Interviewer: How does a small protein hold on to a surface that mixes backbone hydrogen-bonding groups, oily side chains and charges? That is the problem posed by this bacterial SDR family NAD(P)-dependent oxidoreductase.

The target sequence is MYGASKAAMLSAARCWASELAPRNIRVNTLVPGPFETNLRAKLPADLRKQFEEELAKTVLLRRIGRPDEAASVAAFLLSDDAGYITGSSYSVDGGLLLM

The starting minibinder, of 74 residues, is GSEMLPEIIFDENYPIEEIREILRERFERVREVVEELRSLGFPNVDFPVTLILEREGDSLKGRAIFEIFEREEQ

Designer: The structures and binding effects are all computed rather than measured, so they may be mistaken. In the starting model, the binder's third strand pairs with a target strand, while its first helix lies across a target helix and loop. Each round is compared with the parent, the best design so far.

Interviewer: What comes of tyrosine in place of Ile19 and valine in place of Leu23, in the binder's helix?

Designer: The variant is predicted to bind more weakly. Both original residues touch target Ala75, and Leu23 also meets target Ala71 and Ala74. The variant has no reliable placement, perhaps because resizing these side chains spoils the fit against the alanines.

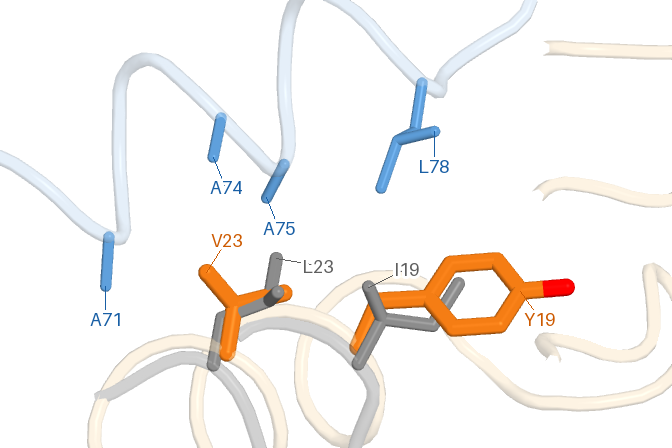
Tyrosine in place of Ile19 and valine in place of Leu23, with old side chains gray, new ones orange, and target Ala71, Ala74, Ala75 and Leu78 blue. The close-ups each come from a single predicted structure, whose polar contacts are dashed; some don't hold up in repeat predictions, and the text doesn't count them.

Interviewer: And glutamine in place of Arg24, with lysine in place of Val49?

Designer: That is expected to be a far weaker binder. In the parent, helix residue Arg24 rests on target Pro67 and Asp68, and strand residue Val49 pairs its backbone with target Leu30. No convincing complex emerges. Burying a charge at the strand junction could be costly, though either substitution may be responsible.

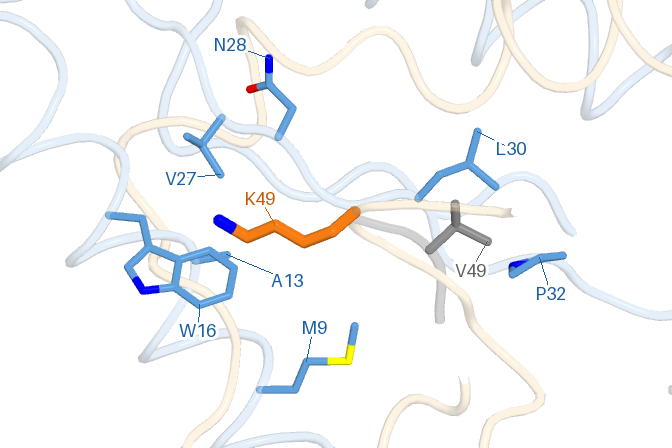
Lysine in place of Val49, overlaid on the parent's pose near target Asn28, Leu30 and Pro32.

Interviewer: What about glutamate in place of Arg20 and arginine in place of Glu32, both helical?

Designer: Binding is predicted to be weaker. Arg20 lies against target Ala71 and Ser72, while Glu32 hydrogen-bonds to the backbone of target Asn38. Reversing their charges may disturb both patches, but the new contacts are too uncertain to read.

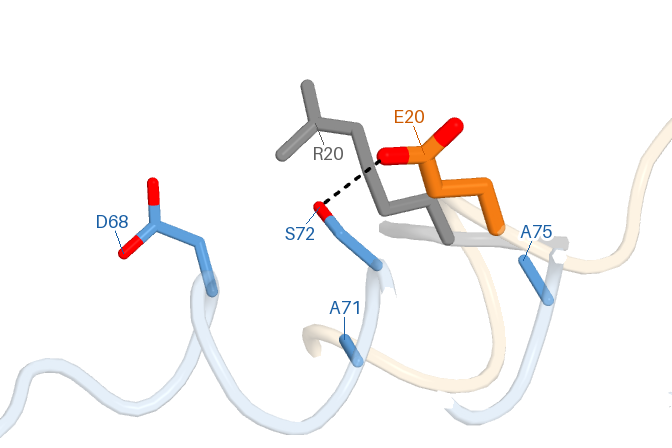
Glutamate in place of Arg20, near target Asp68, Ala71 and Ser72.

Interviewer: Glycine in place of Glu35, and lysine in place of Arg55?

Designer: Predicted binding is about the same, so the parent stays. Glycine gives up the helix's hydrogen bond to target Thr37 and salt bridge to target Arg40. On the strand, lysine keeps the salt bridge to target Asp80 and one of two hydrogen bonds to target Asn24. This suggests Glu35's contacts are dispensable.

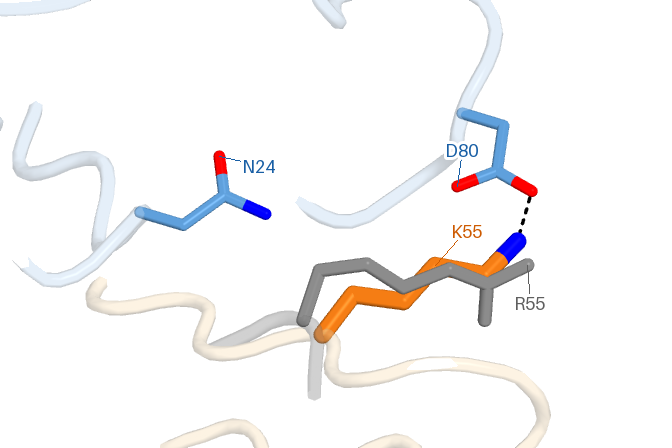
Lysine in place of Arg55, with target Asn24 and Asp80.

Interviewer: How about histidine in place of both Thr50 and Arg71?

Designer: This design is predicted to bind more tightly and becomes the parent. On the strand, His50 keeps threonine's contact with target Trp16 and adds packing and a hydrogen bond to target Thr29, plausibly because its ring offers both a flat face and polar nitrogens. In the loop, Arg71 only grazes target Gly3, whereas His71 rests on target Lys6. Either could contribute.

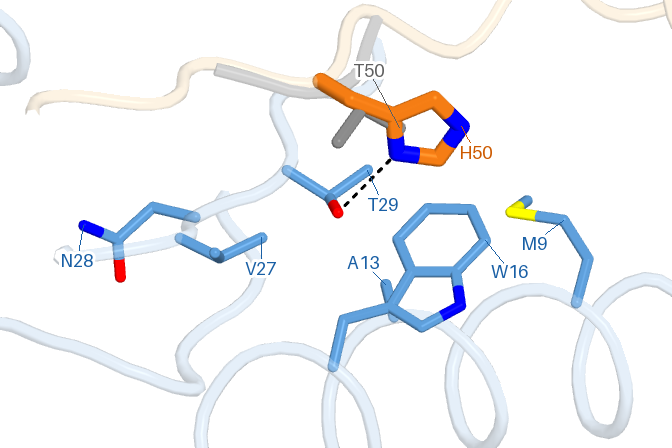
Histidine in place of Thr50, near target Trp16 and Thr29.

Interviewer: Leucine in place of Glu54, with tryptophan in place of Phe69?

Designer: The pair is expected to make a much weaker binder. Leu54 retains contact with target Ile25 and adds Val27, while Trp69, on the fourth strand, still meets target Ser5 and Met9. However, binder Arg55 loses its hydrogen bonds to target Asn24, and binder Glu32 its bond to target Leu39. Extra packing may not repay those losses.

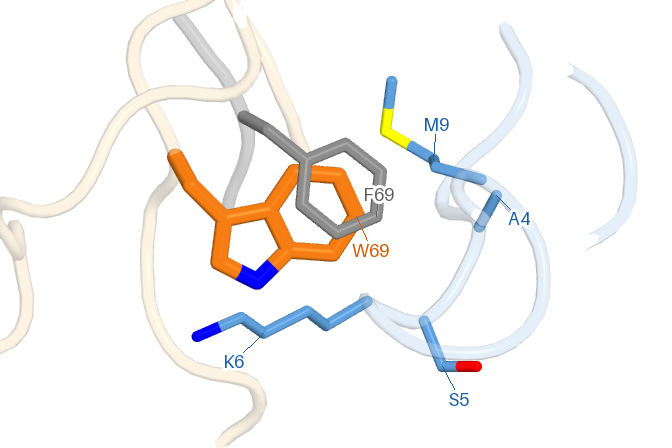
Tryptophan in place of Phe69, near target Ser5 and Met9.

Interviewer: Alanine in place of Gly1, and leucine in place of Gly62?

Designer: Weaker binding is predicted. Position 1 makes no lasting target contact either way. On the fourth strand, Leu62 presses against target Leu78, which glycine hardly reaches, but binder Phe10 loses its contact there. Leucine may be crowding it out.

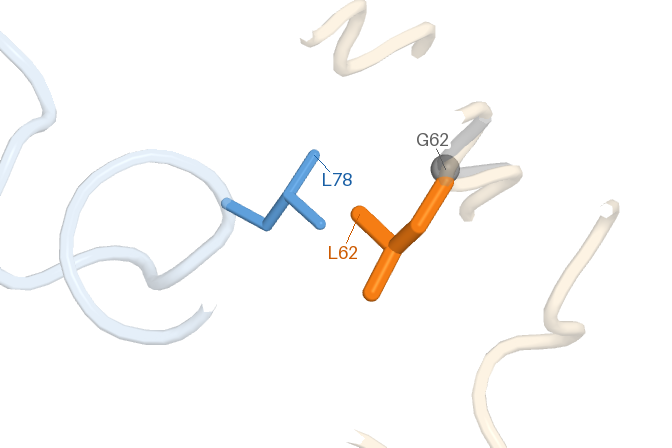
Leucine in place of Gly62, beside target Leu78.

Interviewer: What follows from asparagine in place of Arg24 and glutamate in place of Leu53?

Designer: The variant is predicted to bind far more weakly, with no dependable bound arrangement. Strand residue Leu53 lies against target Arg26 and Leu78, and a carboxylate probably suits that leucine poorly. Removing Arg24 from target Pro67 and Asp68 could also matter.

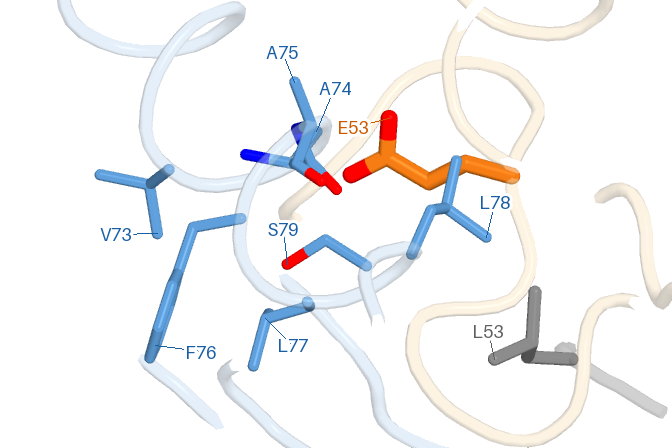
Glutamate in place of Leu53, overlaid on the parent's pose near target Leu77 and Leu78.

Interviewer: Leucine in place of Phe47, and histidine in place of Arg55?

Designer: A far weaker binder is expected, and its position is unresolved. The parent's loop sets Phe47 against target Pro32, and Arg55 pairs with target Asp80. Aromatic rings stack well on proline, and histidine is mostly uncharged, so both interactions may suffer.

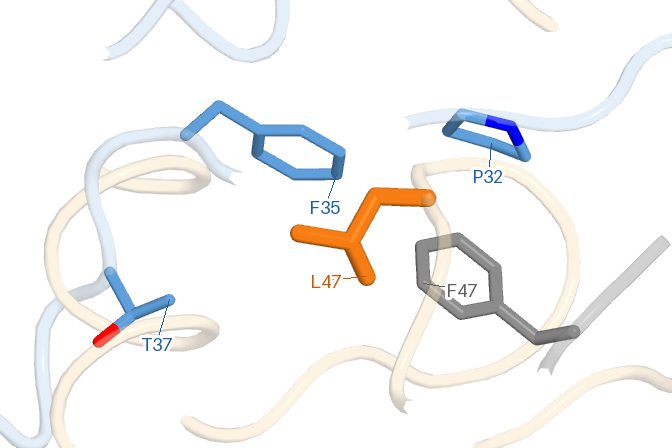
Leucine in place of Phe47, overlaid on the parent's pose near target Pro32 and Phe35.

Interviewer: Tyrosine in place of Phe27, with proline in place of Glu54?

Designer: This one is predicted to bind much more weakly, without a trustworthy pose. Helix residue Phe27 occupies a nonpolar patch around target Pro32 and Ala70, where a hydroxyl may lack a partner. Glu54 touches target Ile25, and proline there could distort the pairing strand.

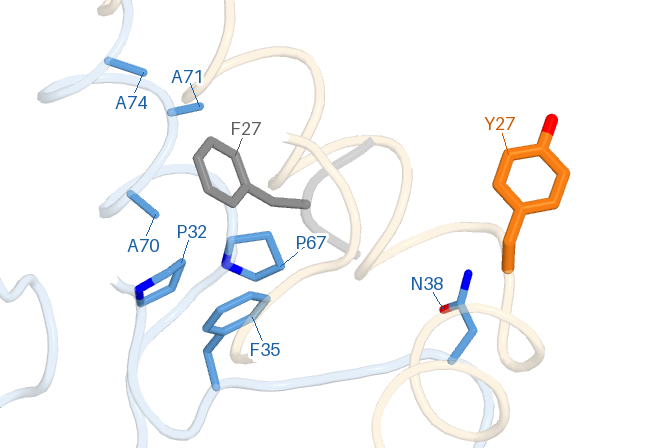
Tyrosine in place of Phe27, overlaid on the parent's pose near target Pro32, Ala70 and Ala74.

Interviewer: Glutamate in place of Asp46, and phenylalanine in place of Glu54?

Designer: Predicted binding is again far weaker. Loop residue Asp46 only brushes target Lys6, and Glu54 leans on target Ile25. The variant cannot be placed reliably, and those modest contacts don't explain so large a loss.

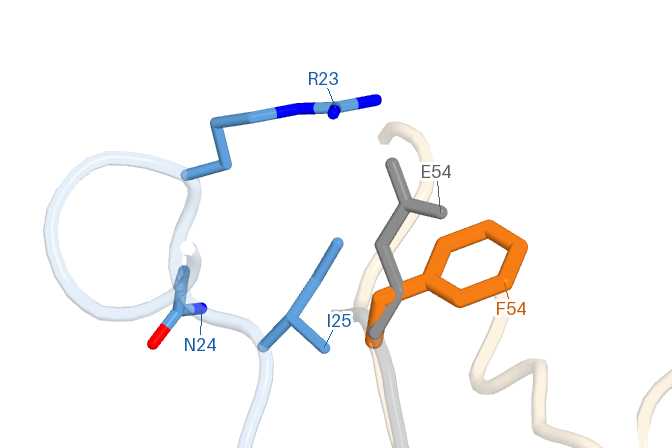
Phenylalanine in place of Glu54, near target Arg23, Asn24 and Ile25.

Interviewer: What about glutamine in place of Arg31 and histidine in place of Phe47?

Designer: It is expected to be a stronger binder, and both substitutions carry forward. In the helix, Gln31 keeps contact with target Thr37 but drops arginine's contact with target Pro34 and hydrogen bond to target Gly33. His47 keeps a ring against target Pro32. The contacts leave the gain unexplained.

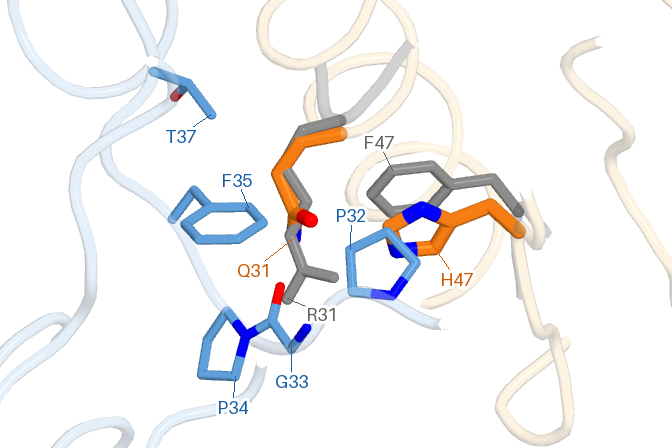
Glutamine in place of Arg31 and histidine in place of Phe47, near target Pro32, Gly33 and Thr37.

Interviewer: Lysine in place of Glu32, with leucine in place of Gly62?

Designer: That design is predicted to bind more weakly. Lys32 still touches target Leu39 but loses glutamate's hydrogen bonds to the target backbone at Asn38 and Leu39, presumably because it cannot accept them. Leu62 again meets target Leu78 as binder Phe10 loses it.

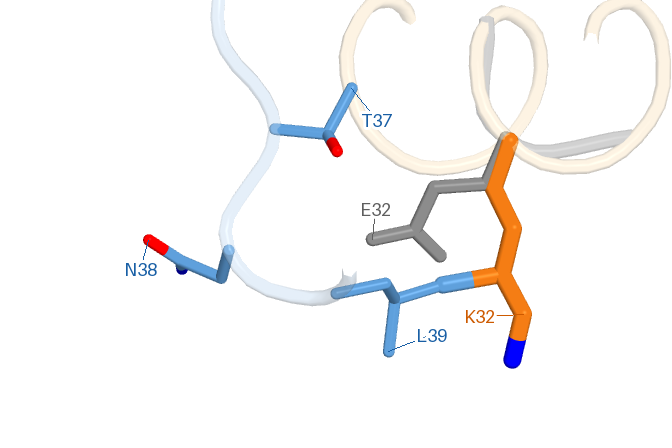
Lysine in place of Glu32, near target Thr37, Asn38 and Leu39.

Interviewer: Alanine in place of Val49, and phenylalanine in place of Leu53?

Designer: Tighter binding is predicted, making this the parent. Both positions keep their backbone pairing, although binder Arg55 loses a hydrogen bond to target Asn24. Phe53 retains target Arg26 and Leu78 and extends to Ser79 and Asp80. Its broader ring may cover that patch better, but its effect isn't separated from alanine's.

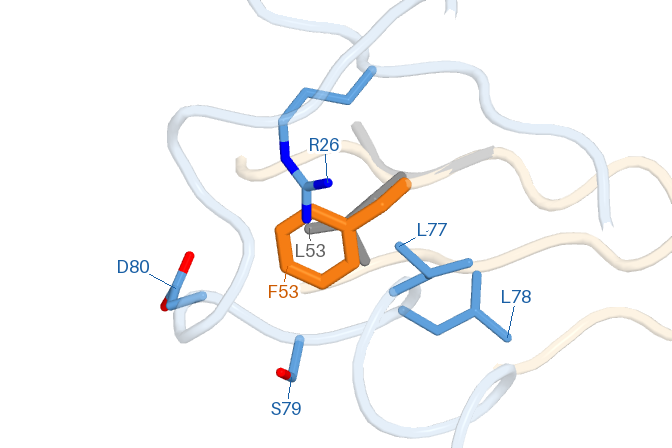
Phenylalanine in place of Leu53, near target Arg26, Leu78, Ser79 and Asp80.

Interviewer: Leucine in place of Gly1, and lysine in place of Leu60?

Designer: The result is expected to be a much weaker binder. Neither position steadily touches the target before or after, yet the binder shifts and its Phe53 loses target Ser79 and Asp80. Leu60, on the fourth strand, might support the binder's own fold.

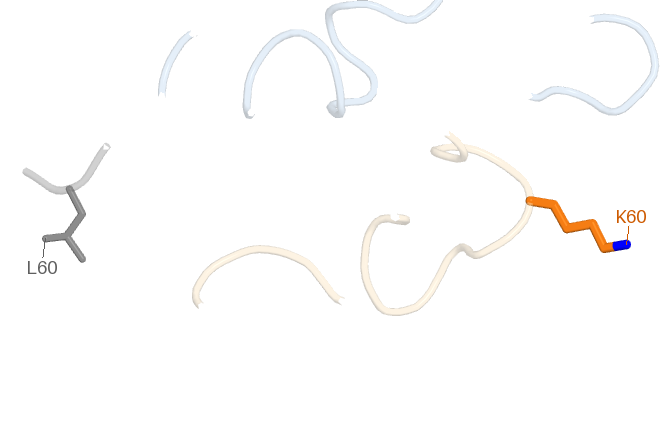
Lysine in place of Leu60, with the old binder overlaid on the new pose.

Interviewer: How do tyrosine in place of His50 and glutamate in place of Leu51 fare?

Designer: The variant is predicted to bind far more weakly and finds no clear placement. Leu51 nestles among target Leu30, Ala74, Leu77 and Leu78, probably a hostile setting for a charge. Tyrosine may also forfeit histidine's hydrogen bond to target Thr29.

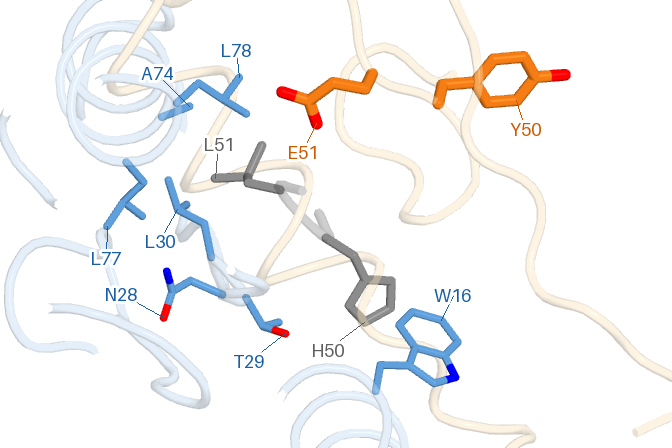
Tyrosine in place of His50 and glutamate in place of Leu51, overlaid on the parent's pose near target Trp16, Thr29, Leu30 and Leu77.

Interviewer: Glutamate in place of Arg55, with lysine in place of Glu73?

Designer: Much weaker binding is expected, and the complex is uncertain. Glu73, in the binder's tail, has no regular target contact. Arg55 forms a salt bridge with target Asp80, so glutamate there could turn attraction into repulsion.

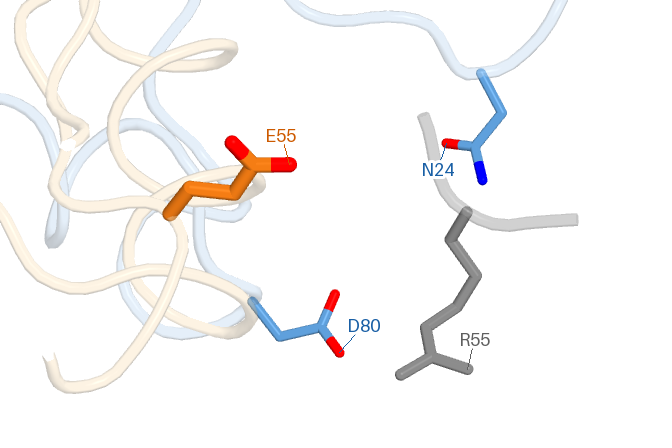
Glutamate in place of Arg55, overlaid on the parent's pose near target Asn24 and Asp80.

Interviewer: Glutamine in place of Glu32, and tryptophan in place of Phe53?

Designer: A far weaker binder is predicted, with no settled pose. Tryptophan may be too bulky for Phe53's place between target Arg26 and Leu78, and neutral glutamine may hold the backbone of target Asn38 less well than glutamate.

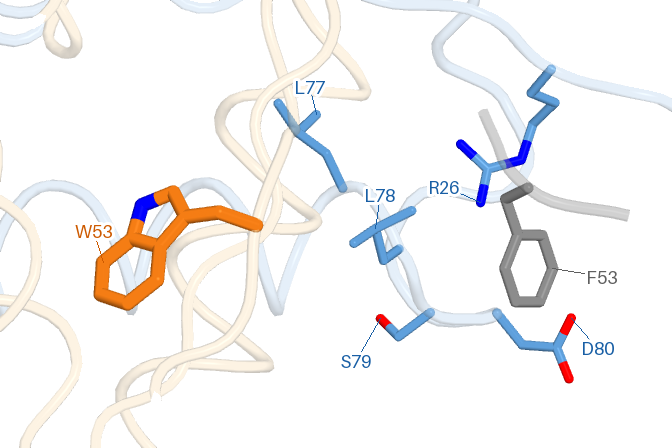
Tryptophan in place of Phe53, overlaid on the parent's pose near target Arg26, Leu78 and Asp80.

Interviewer: Isoleucine in place of Ala49, with tyrosine in place of Phe69?

Designer: This variant is predicted to bind more tightly, and both substitutions stay. Ile49 adds side-chain packing to the backbone bond with target Leu30, and its branched shape generally suits strands. Tyr69 touches target Met9 as phenylalanine does. Binder Met4 gains target Trp16, and binder Ile16 and Ile19 gain target Ala75, while binder Phe27 loses target Leu30, Ala71 and Ala74. The benefit may come from this wider repacking.

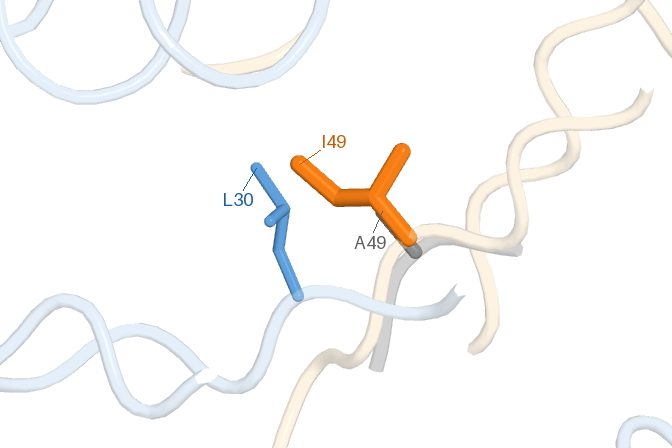
Isoleucine in place of Ala49, beside target Leu30.

Interviewer: Which design is best overall?

Designer: That one, which has a confidently modelled interface and is expected to be a far stronger binder than the start. It carries Gln31, His47, Ile49, His50, Phe53, Tyr69 and His71.

Its sequence is GSEMLPEIIFDENYPIEEIREILRERFERVQEVVEELRSLGFPNVDHPIHLIFEREGDSLKGRAIFEIYEHEEQ

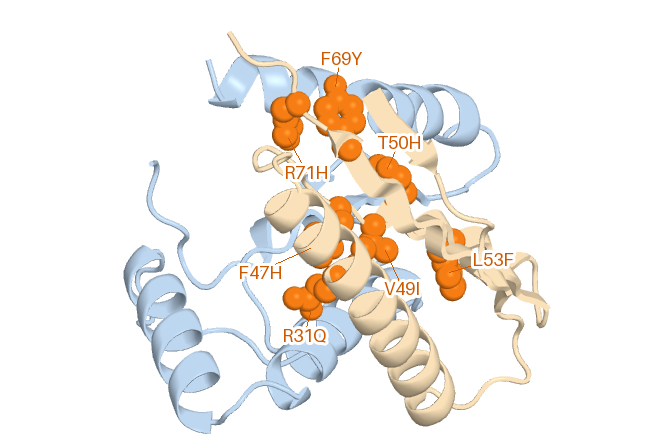
The final complex, with the target pale blue, the binder pale orange and side chains that differ from the start as orange spheres.

Interviewer: So what does this target want from a binder?

Designer: The predictions favor a paired strand with an uncharged, nonpolar residue at 49, histidine at 50 against target Trp16 and Thr29, leucine at 51 in the hydrophobic patch, phenylalanine at 53 over target Leu78, and a positive charge at 55 facing target Asp80. Around it, they favor nonpolar helix residues at 19, 23 and 27, a ring at 47 against target Pro32, and keeping the binder's Glu32 and Glu54.

Because the substitutions come in pairs, each preference is an inference. With that caution, the predictions argue against charges at binder positions 49, 51, 53 and 60, tryptophan at 53, proline in the pairing strand, and bulk at 62 that competes with an existing contact.